# Editing a minibinder against an Actinosynnema barstar domain protein

The target is a barstar (barnase inhibitor) domain-containing protein from Actinosynnema.

Target sequence: MPLEPFDLTRRTSPWVVCAPREAPLVPAQLSRLREDGGVVRHVDSADLSDAAAAFASFTRLLDLPGPPDCWPALADALRHPHGDWPGETDLAVVLERAHLLRGAPHLPDLVDALCRAGRGAADAVALHFALLVDDGPATDLAPGGDVIGPYLLFG

Starting binder: ESNLKIEVKRENGKYFVILRQPDVYMNYMFGPAKNLEELIKELEEALEFLEFLKENGFAKQEDIEELKEFIKEVKEELEKEKQ

Predicted starting complex, target first:
């Protein structure tokens, strides 16, 4: 059994992990994925500044069919073969400079689409998304809604 | 020693389950849930991940018990909605 806090080679959630770029656990997991025959792809969050930009950039950078014009279509395109990824090996998509997404109004929809893609692919492959931050805490990179638990519901 | 934190956030009519692990500065995001039934499913997946973390020395049994108690409270809330 691996002695790691997460495992990009398993077909299970969490589908989205956020970490500092310097965190050694992420490079180690990406190396393990590659060693097992998986593929790593990269997207720069500077290219994901709003919904339309995200659809265009994911399409261009990952050669998505379609192309997607809404979040459900993006999720669908991500989980099926695209570019030179045949959909038969594990895949991790790294979002570089993800601190640029902090506070973005589209971040909840983006996270939703990425989680849907991972869940939708899990019958066949492990598909995960790593959001890497260069500035500020990774723990602040989350959907910005109201916290309803457990600390708010329980006391 | 564990400092894991489970958060459920509501935005855009959906629940997002987030596990925070501050000692390694990481977040883990589980799938969105559109209602309490789906939220329970996502929390049970988070529980499986937490068991994995415990097996690997990154979580404590107290973390498991805390999440189980929260799941129980969400199930109780779901039963209230059915009345």
């Amino acid at each position: 059994m691996p002695l790691e806090p997460f495992d990009l080679t398993r077909r299970t959630s969490p589908w989205v992990v956020c970490a500092p770029r310097e965190a050694p656990l992420v490079p180690a997991q990406l190396s393990r994925l590659r060693e097992d025959g998986g593929v790593v792809r990269h997207v720069d969050s500077a290219d994901l500044s709003d919904a339309a930009a995200a659809f265009a950039s994911f399409t261009r950078l990952l050669d998505l069919p379609g192309p997607p014009d809404c979040w459900p279509a993006l999720a669908d395109a991500l989980r099926h073969p695209h570019g030179d990824w045949p959909g038969e090996t594990d895949l991790a998509v790294v979002l570089e400079r993800a601190h640029l997404l902090r506070g973005a109004p589209h971040l909840p929809d983006l996270v939703d689409a990425l989680c849907r893609a991972g869940r939708g692919a899990a019958d066949a492959v492990a598909l995960h998304f790593a959001l890497l931050v260069d500035d500020g805490p990774a723990t602040d990179l989350a959907p910005g809604g109201d916290v309803i638990g457990p600390y708010l519901l329980f006391g | 020693e564990s400092n894991l934190k489970i958060e459920v956030k509501r935005e855009n009519g959906k629940y997002f389950v987030i596990l925070r692990q501050p000692d390694v500065y990481m977040n883990y995001m589980f799938g969105p849930a559109k209602n309490l039934e789906e939220l329970i499913k996502e929390l049970e997946e988070a529980l499986e991940f937490l068991e994995f973390l415990k097996e690997n020395g990154f979580a404590k049994q107290e973390d498991i018990e805390e999440l189980k108690e929260f799941i129980k409270e969400v199930k109780e809330e779901l039963e209230k909605e059915k009345q």

All structures and binding outcomes here are computed predictions, and none has been measured.

(1) Problem: Make a call on lysine in place of the binder's Glu11, with leucine in place of Phe70: keep, cut or indifferent? Solution: Cut; predicted binding worsens. The starting design remains the parent, the best design so far, on which each round builds. In strand 1, Lys11 still lies against target Pro108, Gly144 and Gly145 but loses glutamate's hydrogen bonds to the glycine backbones. In helix 2, the smaller Leu70 keeps target Pro150 and loses Leu153. Either loss could be responsible.

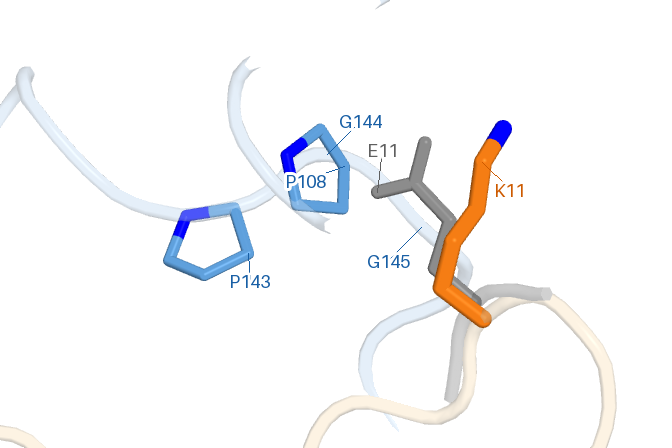
Lysine in place of Glu11 near target Pro108, Gly144 and Gly145, with the old side chain gray, the new one orange and target residues blue. Here and below, any dashes link polar atoms that lie close in one sampled model; only those that persist from model to model count as bonds in the text.

(2) Problem: Would glutamate in place of Asn27 tighten or loosen the grip on the target? Solution: Loosen it greatly, by prediction, so the parent stays. Asn27, in strand 3, pairs its backbone with target Cys18 and hydrogen-bonds to the backbone of target Ala138, Thr139 and Leu141. The variant has no reliable bound structure. Glutamate's side chain cannot donate hydrogen bonds as an amide does, which may matter in this parent.

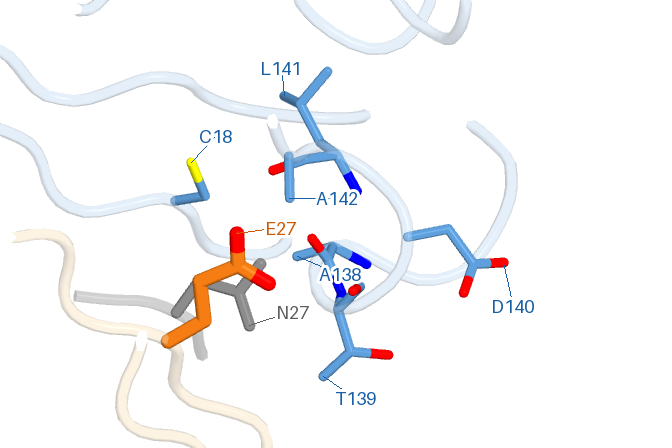
Glutamate in place of Asn27, overlaid on the parent's pose beside target Cys18, Ala138, Thr139 and Leu141.

(3) Problem: Characterise the effect of leucine in place of Lys9 and tyrosine in place of Glu69. Solution: Very unfavourable: modelled binding suffers, and both edits are dropped. Lys9, in strand 1, hydrogen-bonds to the backbone of target Pro143 and rests against Asp146 and Val147, whereas Glu69 in helix 2 has no lasting target contact. Losing lysine's polar tip is thus the likelier cause, though the edits are not separated and the variant's placement is uncertain.

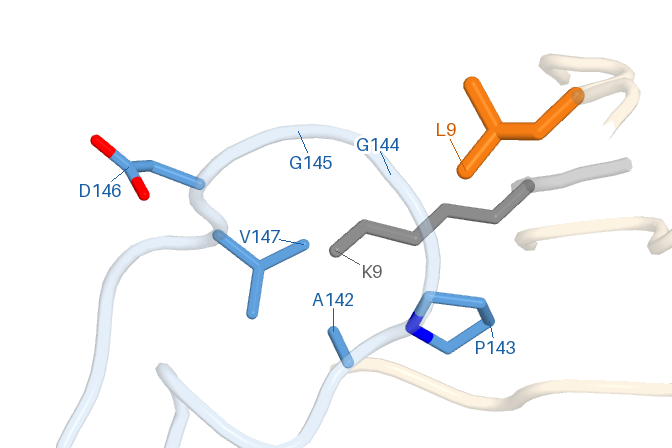
Leucine in place of Lys9, with target Pro143, Asp146 and Val147.

(4) Problem: What does isoleucine in place of Met26 do to affinity? Solution: It sharply reduces predicted affinity, so methionine stays. Met26 reaches from strand 3 to target Phe6 and Ala19, and with isoleucine no convincing complex emerges. Both side chains are hydrophobic, which suggests a problem of shape: isoleucine branches right beside the backbone and has less reach.

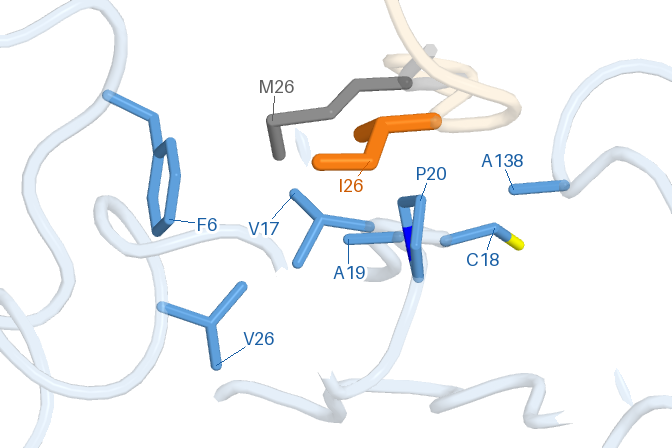
Isoleucine in place of Met26, set on the parent's pose near target Phe6 and Ala19.

(5) Problem: Is binding preserved with methionine in place of Phe16 and glycine in place of Arg20? Solution: No, it is predicted to fall steeply, and the parent stands. Both positions lie in strand 2. Phe16 covers target Pro108, Val111, Asp112 and Pro143, while Arg20 hydrogen-bonds to the backbone of target Thr139. The variant cannot be placed with confidence. Losing the ring, losing the hydrogen bond or loosening the strand with glycine could each contribute.

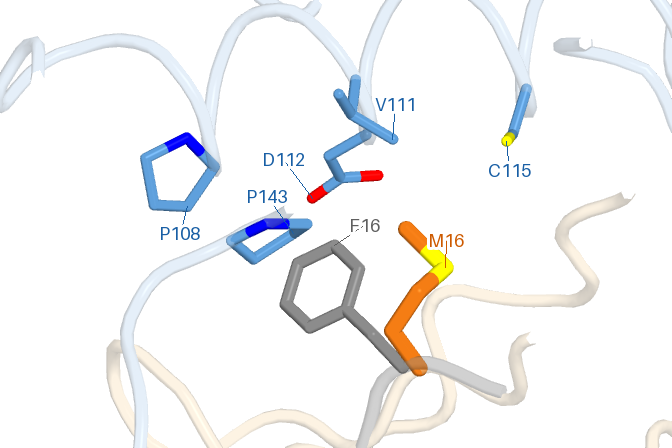
Methionine in place of Phe16, overlaid on the parent's pose among target Pro108, Val111, Asp112 and Pro143.

(6) Problem: How would glutamate in place of Lys14 and leucine in place of Glu45 change engagement with the target? Solution: They greatly weaken computed engagement and are discarded. Lys14, in strand 2, forms a salt bridge with target Asp112, although it also sits near Arg116. Glu45, in helix 1, bridges to target Arg119 and hydrogen-bonds to Ser13. No dependable pose results, plausibly because neither replacement can maintain the original charge pair.

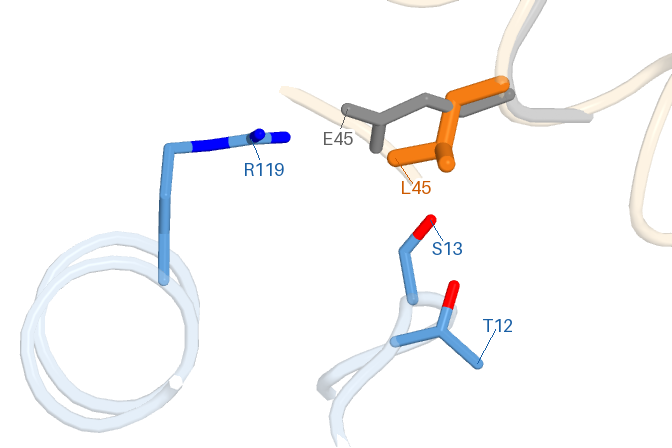
Leucine in place of Glu45, shown in the parent's pose with target Ser13 and Arg119.

(7) Problem: Keep, cut or indifferent: tryptophan in place of Tyr15, tyrosine in place of Asn56 and glutamine in place of Glu66? Solution: Cut; predicted binding is far worse. In the parent, Tyr15 in strand 2 meets target Ile148, Asn56 in helix 1 meets target Leu3, and Glu66 in helix 2 grazes target Tyr151. The larger rings may crowd their sites, but without a trustworthy structure no single edit can be blamed.

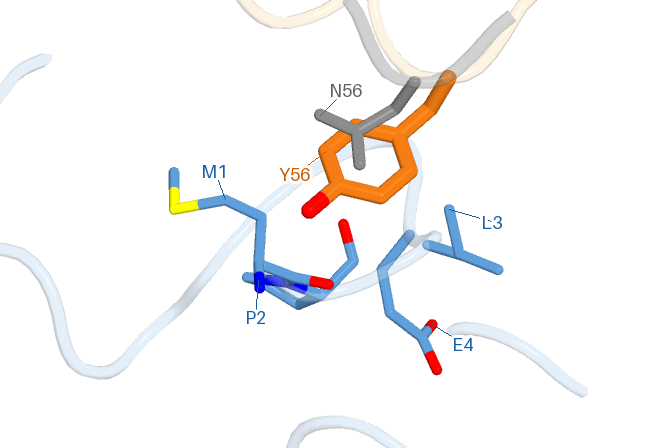
Tyrosine in place of Asn56, laid on the parent's pose near target Leu3 and Glu4.

(8) Problem: Would arginine in place of Tyr15, valine in place of Phe30 and glutamate in place of Phe70 tighten or loosen the grip? Solution: Loosen it severely in the prediction, so none is kept. Three aromatic contacts are removed together: Tyr15 with target Ile148, Phe30 in strand 3 with target Ser13 and Pro14, and Phe70 with target Pro150 and Leu153. The binder finds no clear position, perhaps because charged or smaller side chains cover these largely nonpolar patches poorly.

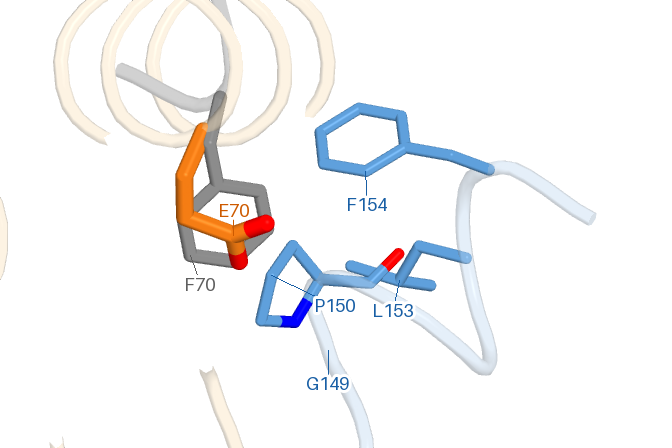
Glutamate in place of Phe70, overlaid on the parent's pose by target Pro150, Leu153 and Phe154.

(9) Problem: Characterise the effect of glutamine in place of Glu7, leucine in place of Glu45 and isoleucine in place of Asn56. Solution: Strongly unfavourable for modelled binding; the parent is unchanged. Glu7, in strand 1, only brushes target Val147 and Gly149, and Asn56 touches target Leu3. As in round 6, leucine cannot supply Glu45's bonds to target Ser13 and Arg119, and the complex is uncertain. Suspicion falls on that shared edit, though neither round isolates it.

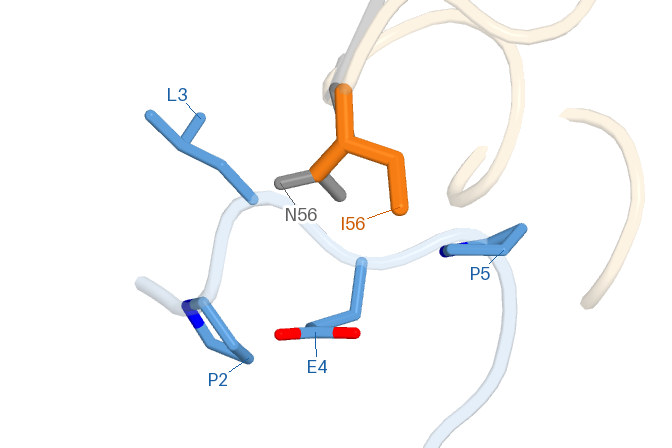
Isoleucine in place of Asn56, set on the parent's pose beside target Leu3, Glu4 and Pro5.

(10) Problem: What does tryptophan in place of Ile6 do to affinity? Solution: It reduces expected affinity a great deal and is rejected. Ile6, in strand 1, hardly reaches target Gly149 and Pro150, so its contacts do not explain the result. The bulky indole might disturb the binder's fold or its approach to the target, but there is no reliable pose to check.

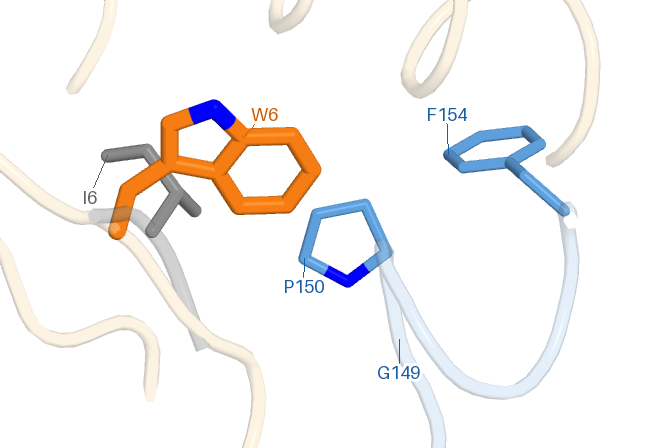
Tryptophan in place of Ile6, shown in the parent's pose near target Gly149, Pro150 and Phe154.

(11) Problem: Is binding preserved with proline in place of Arg10? Solution: Preserved and improved, by prediction, and this variant becomes the parent. In strand 1, Arg10's backbone pairs with target Asp146. Pro10 pairs with target Gly145 instead and adds contact with Ile148, while binder Lys9 loses its hydrogen bond to target Pro143. Proline has no backbone NH, but its carbonyl can still accept a hydrogen bond, and its nonpolar ring may suit Ile148.

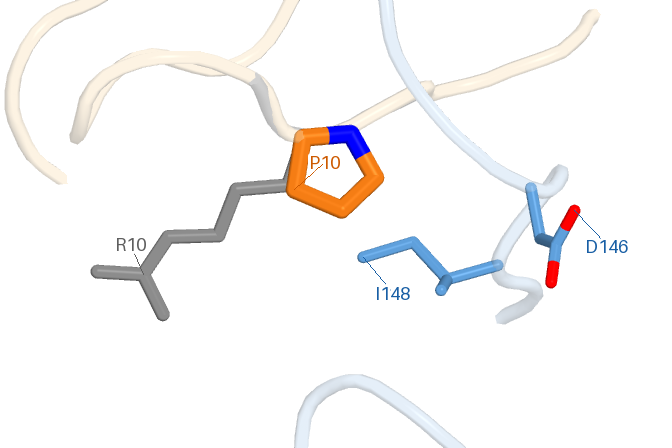
Proline in place of Arg10, with target Asp146 and Ile148.

(12) Problem: How would tyrosine in place of Phe16, alanine in place of Gly31 and tryptophan in place of Phe49 change engagement? Solution: They weaken predicted engagement, so the Pro10 parent stays. Tyr16 keeps target Pro108 and Pro143 and adds a hydrogen bond to the Pro108 backbone. Ala31, in a loop, makes only glancing contact, like the glycine. In helix 1, Trp49 holds target Pro14 but gives up Pro5 and Phe6, the most visible loss and a possible cause.

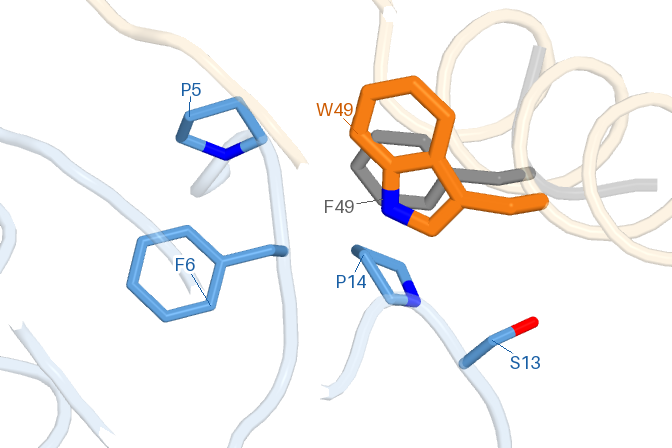
Tryptophan in place of Phe49, with target Pro5, Phe6 and Pro14.

(13) Problem: Make a call on phenylalanine in place of Met26: keep, cut or indifferent? Solution: Indifferent; computed binding is about flat, and the parent retains methionine. The ring keeps target Phe6 and Ala19 and trades Leu25 for Val17, Pro20 and Ala23, with no evident benefit. Together with round 4, this suggests that the site tolerates hydrophobic bulk better than branching next to the backbone.

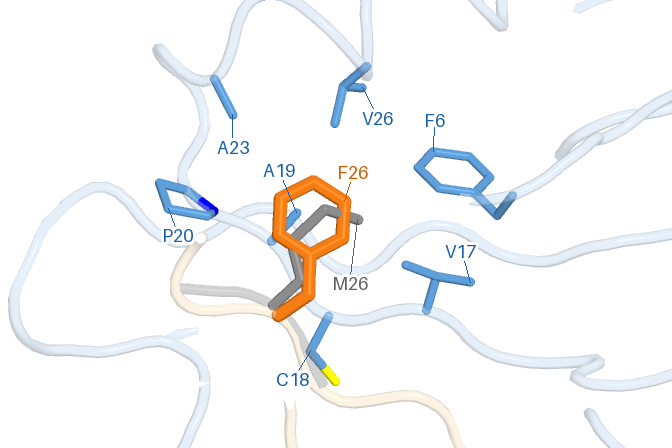
Phenylalanine in place of Met26, among target Phe6, Val17, Ala19, Pro20 and Ala23.

(14) Problem: Would arginine in place of Lys14 and tryptophan in place of Phe30 tighten or loosen the grip? Solution: Tighten it, as modelled, and both edits join the parent. Arg14 keeps the salt bridge to target Asp112, adds one to Asp109 and avoids lysine's close approach to the positive Arg116. Trp30 stays against target Ser13 and Pro14 and gains a hydrogen bond to Ser13. Binder Met29 loses a backbone bond to target Trp15. Both edits add polar contacts, so either could explain the gain.

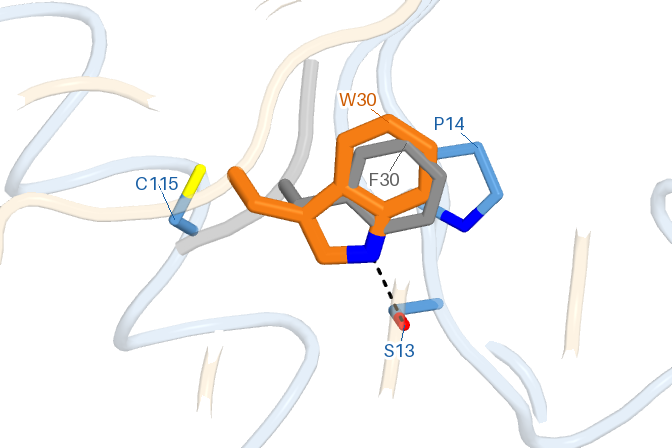
Tryptophan in place of Phe30, with target Ser13, Pro14 and Cys115.

(15) Problem: Characterise the effect of glutamate in place of Asn27 on the present parent. Solution: Neutral: predicted binding is about the same, and asparagine stays. Glu27 preserves the backbone pairing with target Cys18 and exchanges a hydrogen bond to the Leu141 backbone for one to Ala142. The contrast with round 2 suggests that the intervening edits let the interface absorb this change.

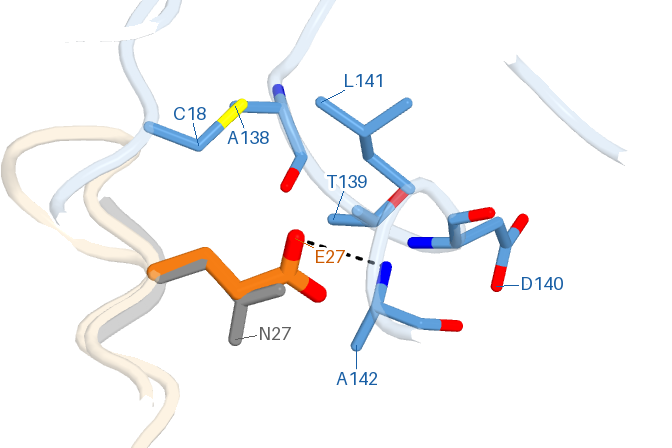
Glutamate in place of Asn27, with target Cys18, Thr139, Leu141 and Ala142.

(16) Problem: What do arginine in place of Lys9, lysine in place of Pro10 and alanine in place of Tyr28 do to affinity? Solution: They raise predicted affinity, and all are kept. Arg9 regains the hydrogen bond to the backbone of target Pro143. Lys10 gives up target Ile148 and moves its backbone pairing from Gly145 back to Asp146. In strand 3, Ala28 keeps target Pro14 but loses Phe6 and Val17. Strand 1 may sit better, or alanine may relieve crowding; this round cannot separate the two.

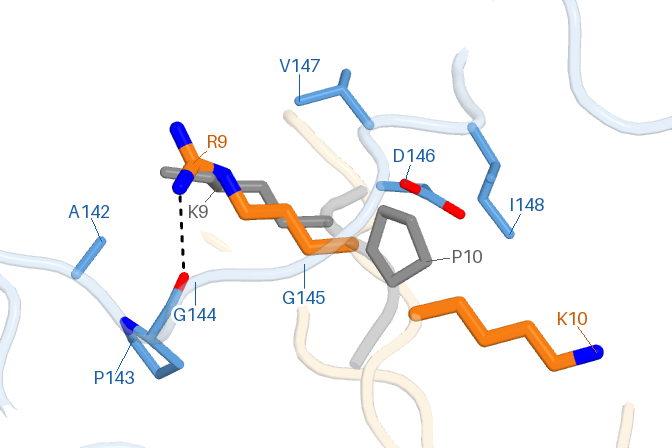
Arginine in place of Lys9 and lysine in place of Pro10, with target Pro143, Asp146, Val147 and Ile148.

Round 16 gives the best design overall, predicted to bind far better than the start. It carries forward Arg9, Lys10, Arg14, Ala28 and Trp30.

Final binder: ESNLKIEVRKENGRYFVILRQPDVYMNAMWGPAKNLEELIKELEEALEFLEFLKENGFAKQEDIEELKEFIKEVKEELEKEKQ

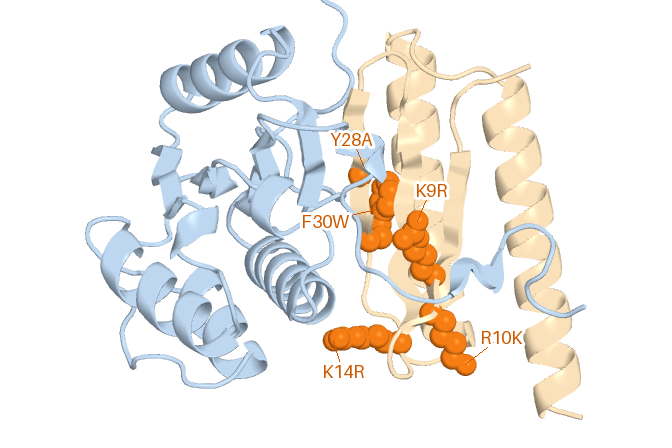
The final complex, with the target pale blue, the binder pale orange and side chains that differ from the start as orange spheres.

The predictions favor a binder that pairs backbone to backbone in two places: Val8 and Lys10 with target Ile148 and Asp146, and Asn27 and Met29 with target Cys18 and Val16. Around these strands they favor a long, positive side chain at binder position 9, arginine at 14 facing target Asp109 and Asp112, and an aromatic hydrogen-bond donor at 30 beside target Ser13. Position 26 suits methionine or phenylalanine, and 28 can be small. The best design also keeps Glu11 and Glu45, along with the rings of Tyr15, Phe16, Phe49 and Phe70 on the target's nonpolar patches.

The predictions argue against isoleucine at binder position 26 and tryptophan at 6, while glutamate at 27 ranges from very harmful to neutral depending on the parent. More tentatively, since these edits come in groups, they disfavor reversing the charge at 11 or 14, placing leucine at 9 or 45, enlarging the side chain at 49, and trading the rings at 15, 16, 30 or 70 for aliphatic or charged side chains.